# Side-chain replacements in a minibinder against a bacterial amidohydrolase-related protein

Target, a bacterial amidohydrolase-related domain-containing protein (possibly just one domain of it): MIAPRGDWGELMEEQLAEENPEALLADGFDEALIGITANYHSPTVAVYDLAKCVKILMDQGMSDEEAVEYLSFNTLSAYVGPNGPLFIRTE

Starting binder, 87 residues: NDAFEEDVSEEDLEILYSLLAEARSLAEEIAAKGELNIEKMKRILAIYREILRRFSDNESAMIIFARKSQEINALQYSRYEDRKELR

Co-folded model of the target and the binder:
Amino acid sequence: MIAPRGDWGELMEEQLAEENPEALLADGFDEALIGITANYHSPTVAVYDLAKCVKILMDQGMSDEEAVEYLSFNTLSAYVGPNGPLFIRTE
Amino acid sequence: NDAFEEDVSEEDLEILYSLLAEARSLAEEIAAKGELNIEKMKRILAIYREILRRFSDNESAMIIFARKSQEINALQYSRYEDRKELR
Repeated sequence: MIAPRGDWGELMEEQLAEENPEALLADGFDEALIGITANYHSPTVAVYDLAKCVKILMDQGMSDEEAVEYLSFNTLSAYVGPNGPLFIRTE
Repeated sequence: NDAFEEDVSEEDLEILYSLLAEARSLAEEIAAKGELNIEKMKRILAIYREILRRFSDNESAMIIFARKSQEINALQYSRYEDRKELR
């Protein structure tokens, strides 16, 4: 049986922490977590869908422009070290 | 890293650091709860927009802004073991 999305996300976060206890998660964006990296030569990190991050912010009260601009500022200063998450475009 | 401060007037540095201090205080309040707070996040966005409006033509001020905003934004990231909902 395939786990519900929430349960799948929790299992992925647990696997991430098992593989890399220093991996950073983006607070409040759990529903945008779509994977973890499987690289041989770098720490395992979280992977977030950027469009889902925008949707989360909009669902909580930002306009589209506000959400995109807020997330763009995170990109301008996005490096939080080698354990930080990736934000990717899937669309 | 403070070398870029030499290229920014004392008056402008006071304004820039005052705005950054306000954004940092808001980010710390958000981090203390471990949850998104749209009203405070919009306030941070407004502060960052004001910094861009005032300093976008000053390369050194923008480098300072980028570095300080990186520190502020890092407050919104947590290790799995440190998240409040797990403790």

The site on the target combined a helical face, including Met62, Glu66, Glu69, Tyr70 and Phe73, with a loop running from Pro21 to Phe29. Nonpolar residues such as Leu24, Val80 and Phe87 lay in or near that loop, and Glu13, Glu14 and Asp30 formed an acidic flank. The binder laid its third helix on the helical face and met the rest mainly through its fourth and fifth helices and the loop between them.

All structures and binding effects here were computed, and none was measured. Each variant carried one replacement and was compared with the template, meaning the best design up to that point.

## M41L

M41L was predicted to be harmless. In the binder's third helix, leucine lay against target Met62 and Tyr70 just as methionine had, so the starting design remained the template.

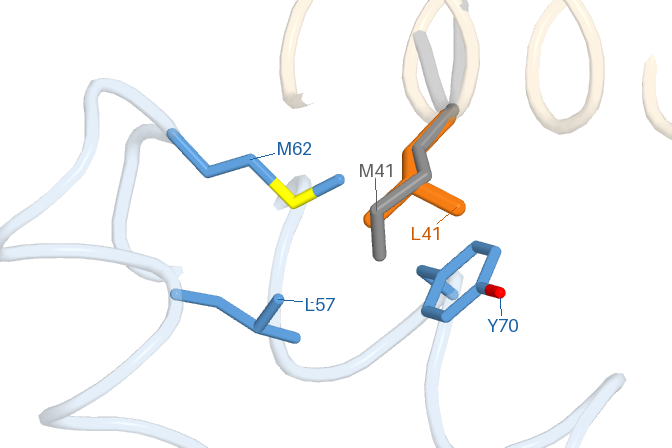
M41L beside target Leu57, Met62 and Tyr70, with the old side chain gray, the new one orange and target residues blue. In every panel, a dashed line is a polar contact in that particular model; some don't hold up in repeat predictions, and the text doesn't count them.

## M41S

Serine at the same position probably impaired predicted binding. It made a hydrogen bond to target Tyr70 but no longer reached Met62. Since leucine was tolerated, this spot seemed to need nonpolar bulk that a small polar side chain could not supply.

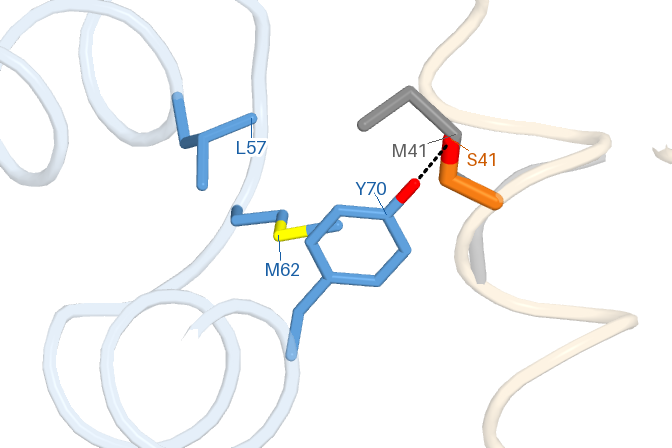
M41S with target Leu57, Met62 and Tyr70.

## R83F

R83F made little difference to the prediction. Arg83, in the binder's fifth helix, had formed salt bridges with target Glu13 and Asp30 and touched Leu25, whereas phenylalanine found no lasting partner. Exposed salt bridges often contribute little because water competes for the charges, which may have applied here.

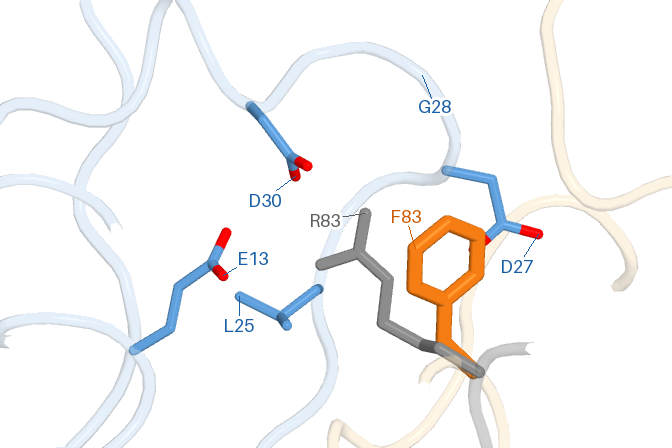
R83F near target Glu13, Leu25, Asp27, Gly28 and Asp30.

## I38V

The prediction came out level for I38V. Although a carbon shorter, valine in the binder's third helix still covered target Gln60, Gly61 and Met62.

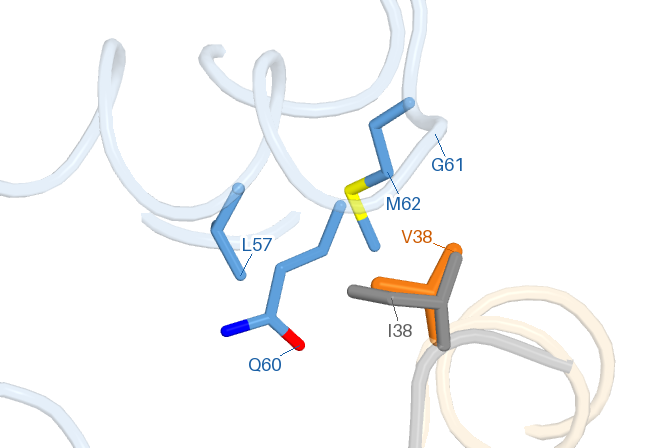
I38V against target Leu57, Gln60, Gly61 and Met62.

## L52K

L52K was predicted to be harmless. Leu52, in the binder's third helix, had rested on target Phe73, and lysine did too, presumably using the hydrocarbon part of its side chain.

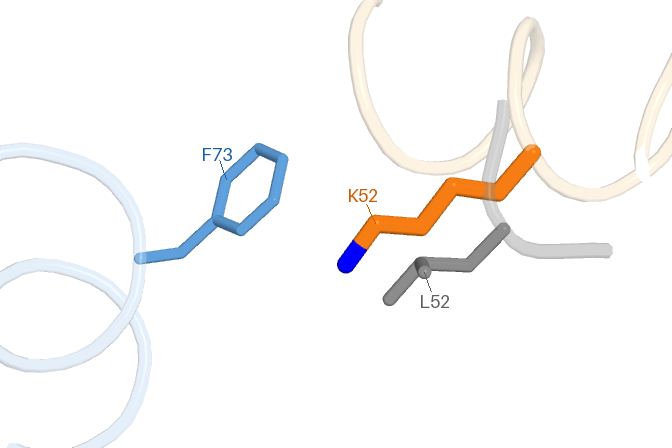
L52K next to target Phe73.

## Q76Y

Predicted binding was about the same with Q76Y. This residue of the binder's fourth helix held target Asp27 through a hydrogen bond between the two backbones, which tyrosine made just as glutamine had.

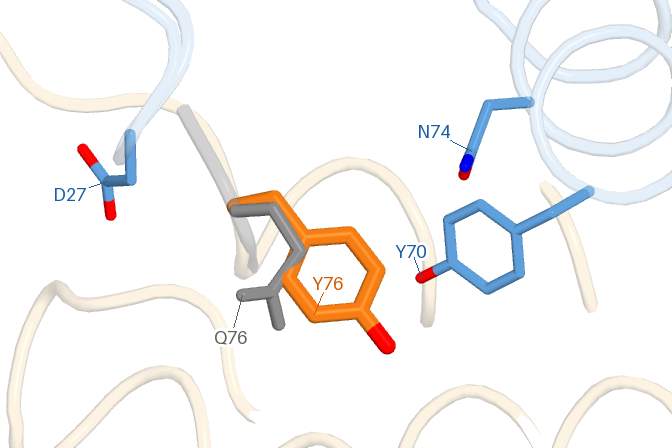
Q76Y with target Asp27, Tyr70 and Asn74.

## Y48L

Y48L came out neither ahead nor behind in the prediction. Leucine took over tyrosine's contact with target Phe73, suggesting that the binder's third helix did not need an aromatic ring here.

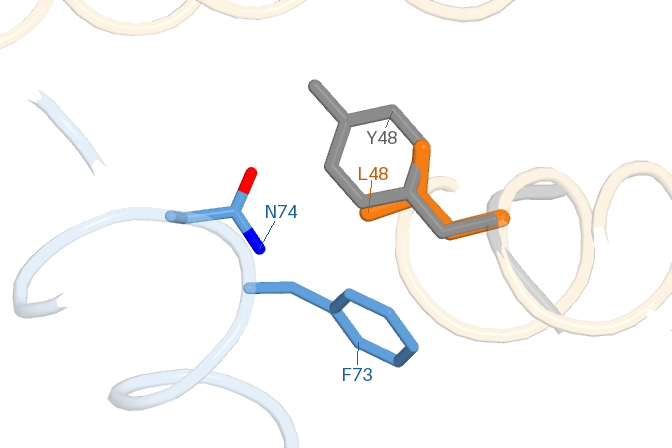
Y48L beside target Phe73 and Asn74.

## L45Y

The L45Y variant was predicted to bind worse. Leu45, in the binder's third helix, had nestled among target Glu66, Glu69, Tyr70 and Phe73. Tyrosine added a hydrogen bond to Glu69 but lost Glu66. The long, flat ring likely suited this enclosed spot less well than a compact leucine, so Leu45 stayed.

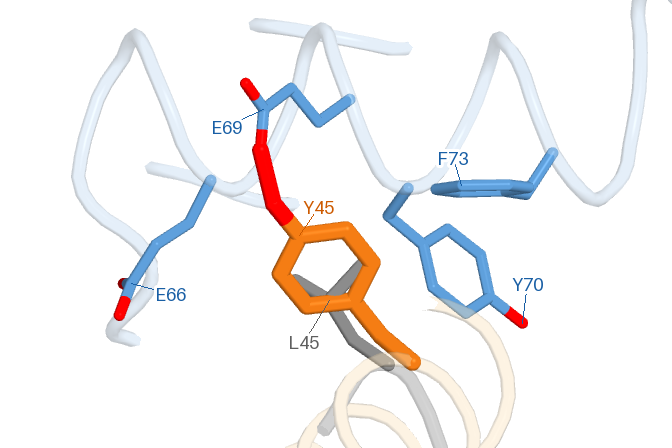
L45Y among target Glu66, Glu69, Tyr70 and Phe73.

## F65V

F65V left the prediction essentially unchanged. Phe65, in the binder's fourth helix, had touched target Phe73, while valine made no consistent contact with the target. That pairing of rings appeared dispensable.

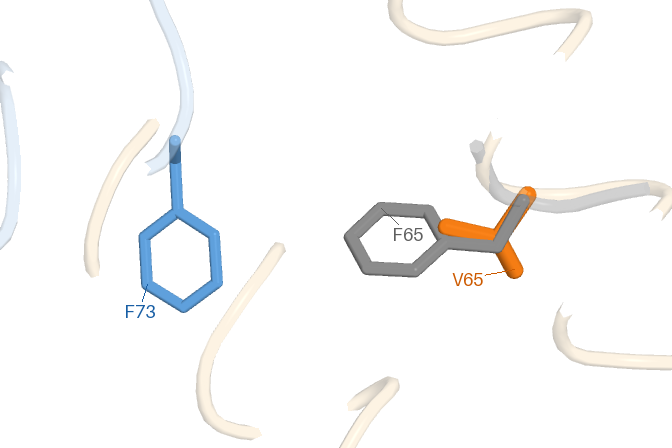
F65V near target Phe73.

## Y80F

Y80F was also predicted to be harmless. Without the hydroxyl, the ring in the binder's fifth helix still lay across target Glu13, Glu14, Ala17 and Leu25.

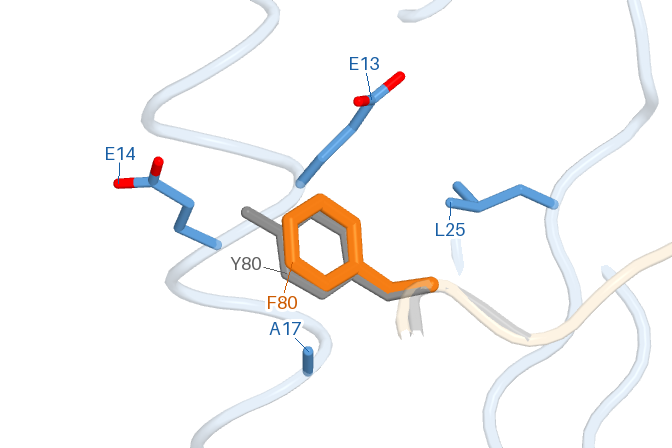
Y80F over target Glu13, Glu14, Ala17 and Leu25.

## Y77W

Y77W came out behind in the prediction and was dropped. Tyr77, in the loop after the binder's fourth helix, had occupied a nonpolar pocket formed by target Leu24, Ala26, Val80, Pro85 and Phe87. Tryptophan lost Ala26, perhaps because its double ring was too wide to seat the same way. New salt bridges from binder Arg83 to target Asp27 and binder Arg87 to target Asp30 did not offset the change.

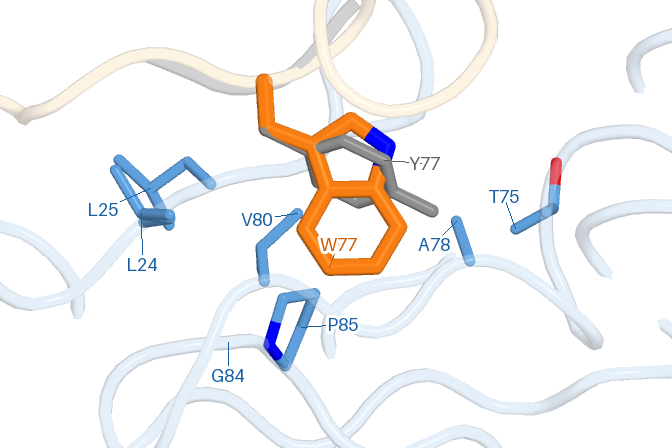
Y77W with target Leu24, Leu25, Thr75, Ala78, Val80, Gly84 and Pro85.

## Y48Q

Y48Q was predicted to improve binding and became the template. Glutamine kept tyrosine's contact with target Phe73 and added a hydrogen bond to target Asn74.

Binder Ile38 also gained target Leu57, and binder Asn73 gained target Ala78, but both contacts had appeared with Y48L to no predicted benefit. That made the new hydrogen bond the likelier explanation, as glutamine offered both a carbon stem for the ring and an amide for the asparagine.

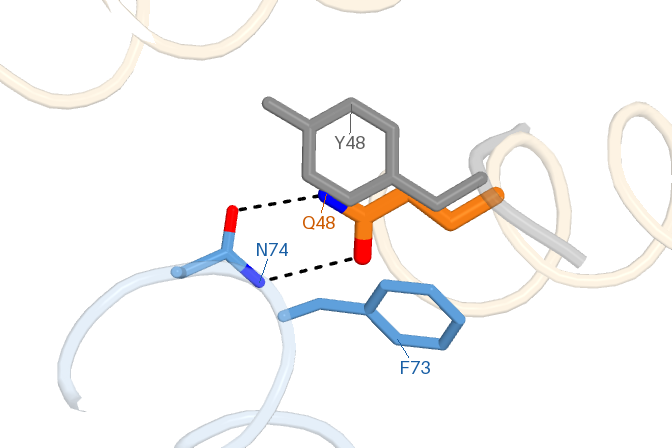
Y48Q beside target Phe73 and Asn74.

## R79T

Against the new template, R79T was neutral in the prediction. Threonine in the binder's loop still touched target Glu22 but gave up arginine's salt bridge to it, apparently at little cost.

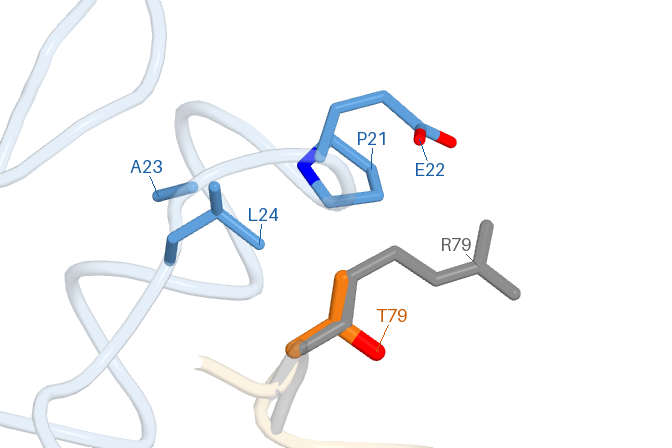
R79T along target Pro21, Glu22, Ala23 and Leu24.

## Y77F

Y77F came out ahead in the prediction and was carried forward alongside Y48Q. In the template, Tyr77 had contacted target Leu24, Ala26, Val80 and Pro85. Phenylalanine kept these, added Ala78 and regained Phe87, which the starting design had touched. Removing the hydroxyl plausibly let the ring settle into the nonpolar pocket without burying a polar group.

Elsewhere, binder Ile44 met target Tyr70 and binder Asn73 made a hydrogen bond to target Ser77, while binder Phe65 left target Phe73.

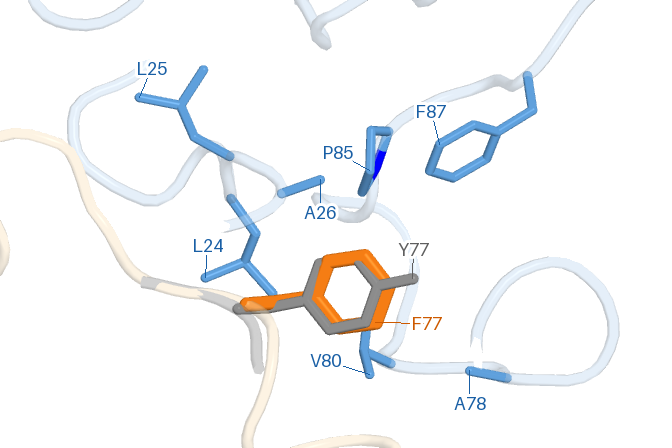
Y77F among target Leu24, Leu25, Ala26, Ala78, Val80, Pro85 and Phe87.

## R79K

R79K was predicted to be harmless. Lysine preserved the binder's salt bridge to target Glu22, though the threonine variant had already suggested that this charge was optional.

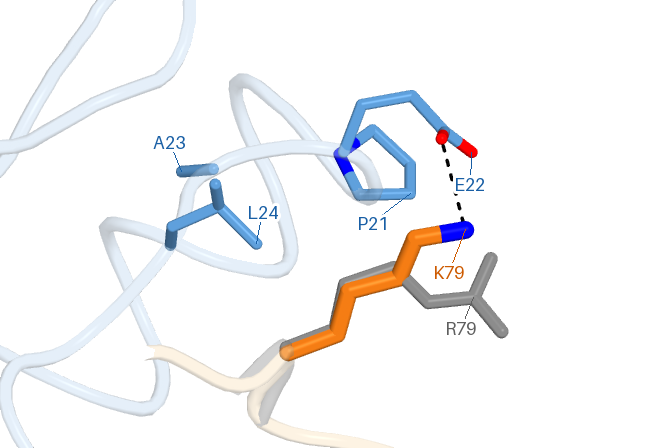
R79K along target Pro21, Glu22, Ala23 and Leu24.

## S78R

With S78R, predicted binding held steady. Arginine in the binder's loop exchanged serine's hydrogen bond to target Asp27 for a salt bridge, and the backbone hydrogen bond with target Leu25 persisted. Either polar partner seemed to satisfy the aspartate.

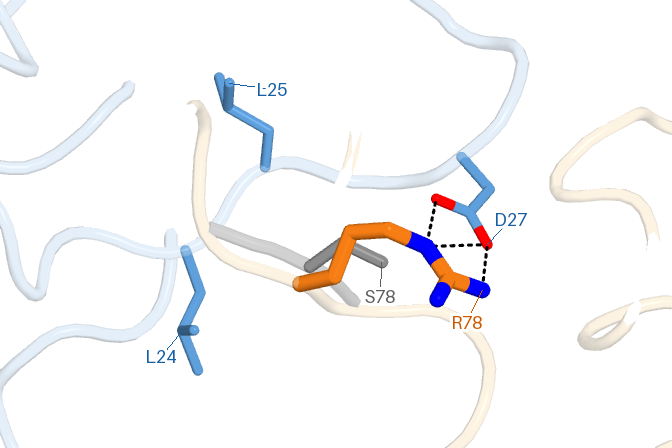
S78R with target Leu24, Leu25 and Asp27.

## R83V

R83V had no clear predicted effect. Valine gave up arginine's contacts with target Glu13, Leu25 and Asp30 and only grazed Asp27. Binder Arg87 picked up a salt bridge to Glu13, but R83F had been tolerated without that substitute.

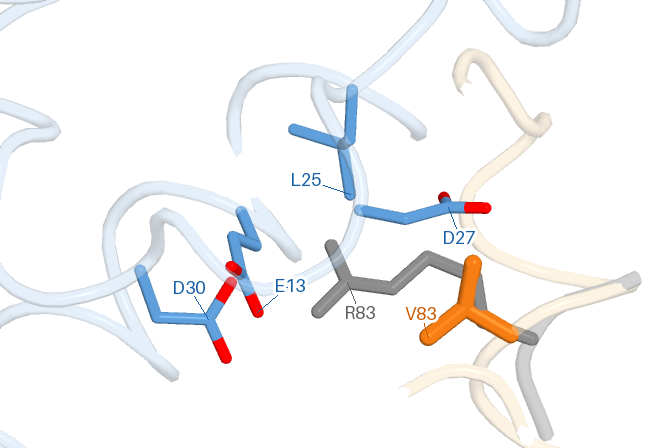
R83V near target Glu13, Leu25, Asp27 and Asp30.

## F77I

The F77I variant was predicted to bind far worse, and Phe77 stayed. Isoleucine reached only target Leu24 and Val80, losing Ala26, Ala78, Pro85 and Phe87. Binder Ile44 and Leu45 also lost target Tyr70, and binder Asn73 lost its hydrogen bond to target Ser77. Being nonpolar was evidently not enough: the short, branched side chain probably left the pocket underfilled and unsettled the wider interface.

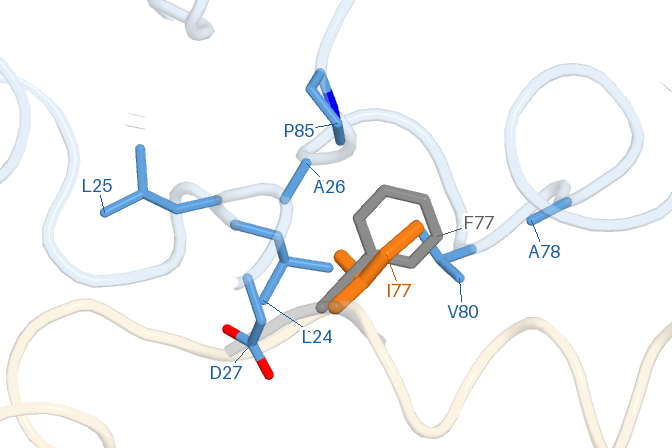
F77I with target Leu24, Leu25, Ala26, Asp27, Ala78, Val80 and Pro85.

## Y80W

Y80W came out even in the prediction. Tryptophan covered the same target residues as tyrosine, namely Glu13, Glu14, Ala17 and Leu25, so this patch appeared to accept rings of different sizes.

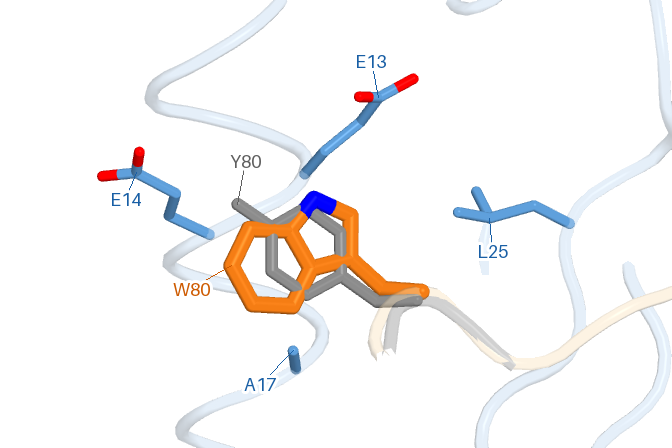
Y80W over target Glu13, Glu14, Ala17 and Leu25.

## The resulting design

The best design carried Y48Q and Y77F. It was predicted to bind better than the starting binder, and its interface was modelled with confidence.

Final sequence: NDAFEEDVSEEDLEILYSLLAEARSLAEEIAAKGELNIEKMKRILAIQREILRRFSDNESAMIIFARKSQEINALQFSRYEDRKELR

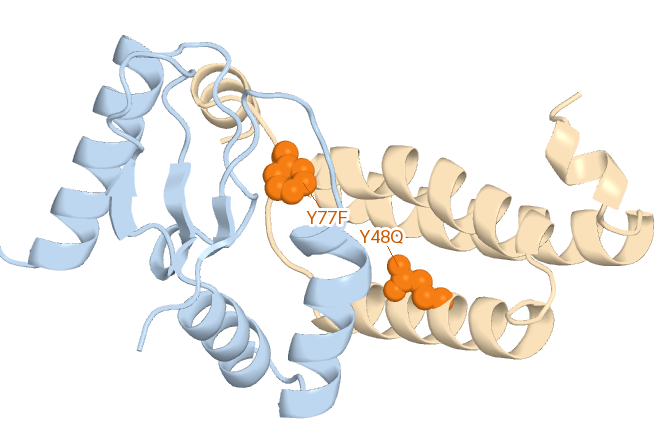
The final complex, with the target pale blue, the binder pale orange and the side chains that differ from the start as orange spheres.

## What this target wants from a binder

The predictions favored a close fit in the target pocket around Leu24, Ala26, Val80, Pro85 and Phe87. At binder position 77, phenylalanine was predicted to serve best, ahead of tyrosine. The bulkier tryptophan and especially the shorter isoleucine were the choices to avoid.

On the target's helical face, the predictions preferred leucine to tyrosine at binder position 45, and methionine or leucine at 41, where serine was probably harmful. At 48 they favored glutamine, which could lie against target Phe73 while hydrogen bonding to Asn74. A new hydrogen bond was not enough where it came at the expense of existing packing, as at 41 and 45.

Binder positions 38, 52, 65, 76, 78, 79 and 83 accepted the replacements tried, and 80 accepted each aromatic ring. Adding or removing individual salt bridges along the target's acidic edge barely moved the predictions. They favored getting the shape right at 77, 45 and probably 41, with a well-placed amide at 48.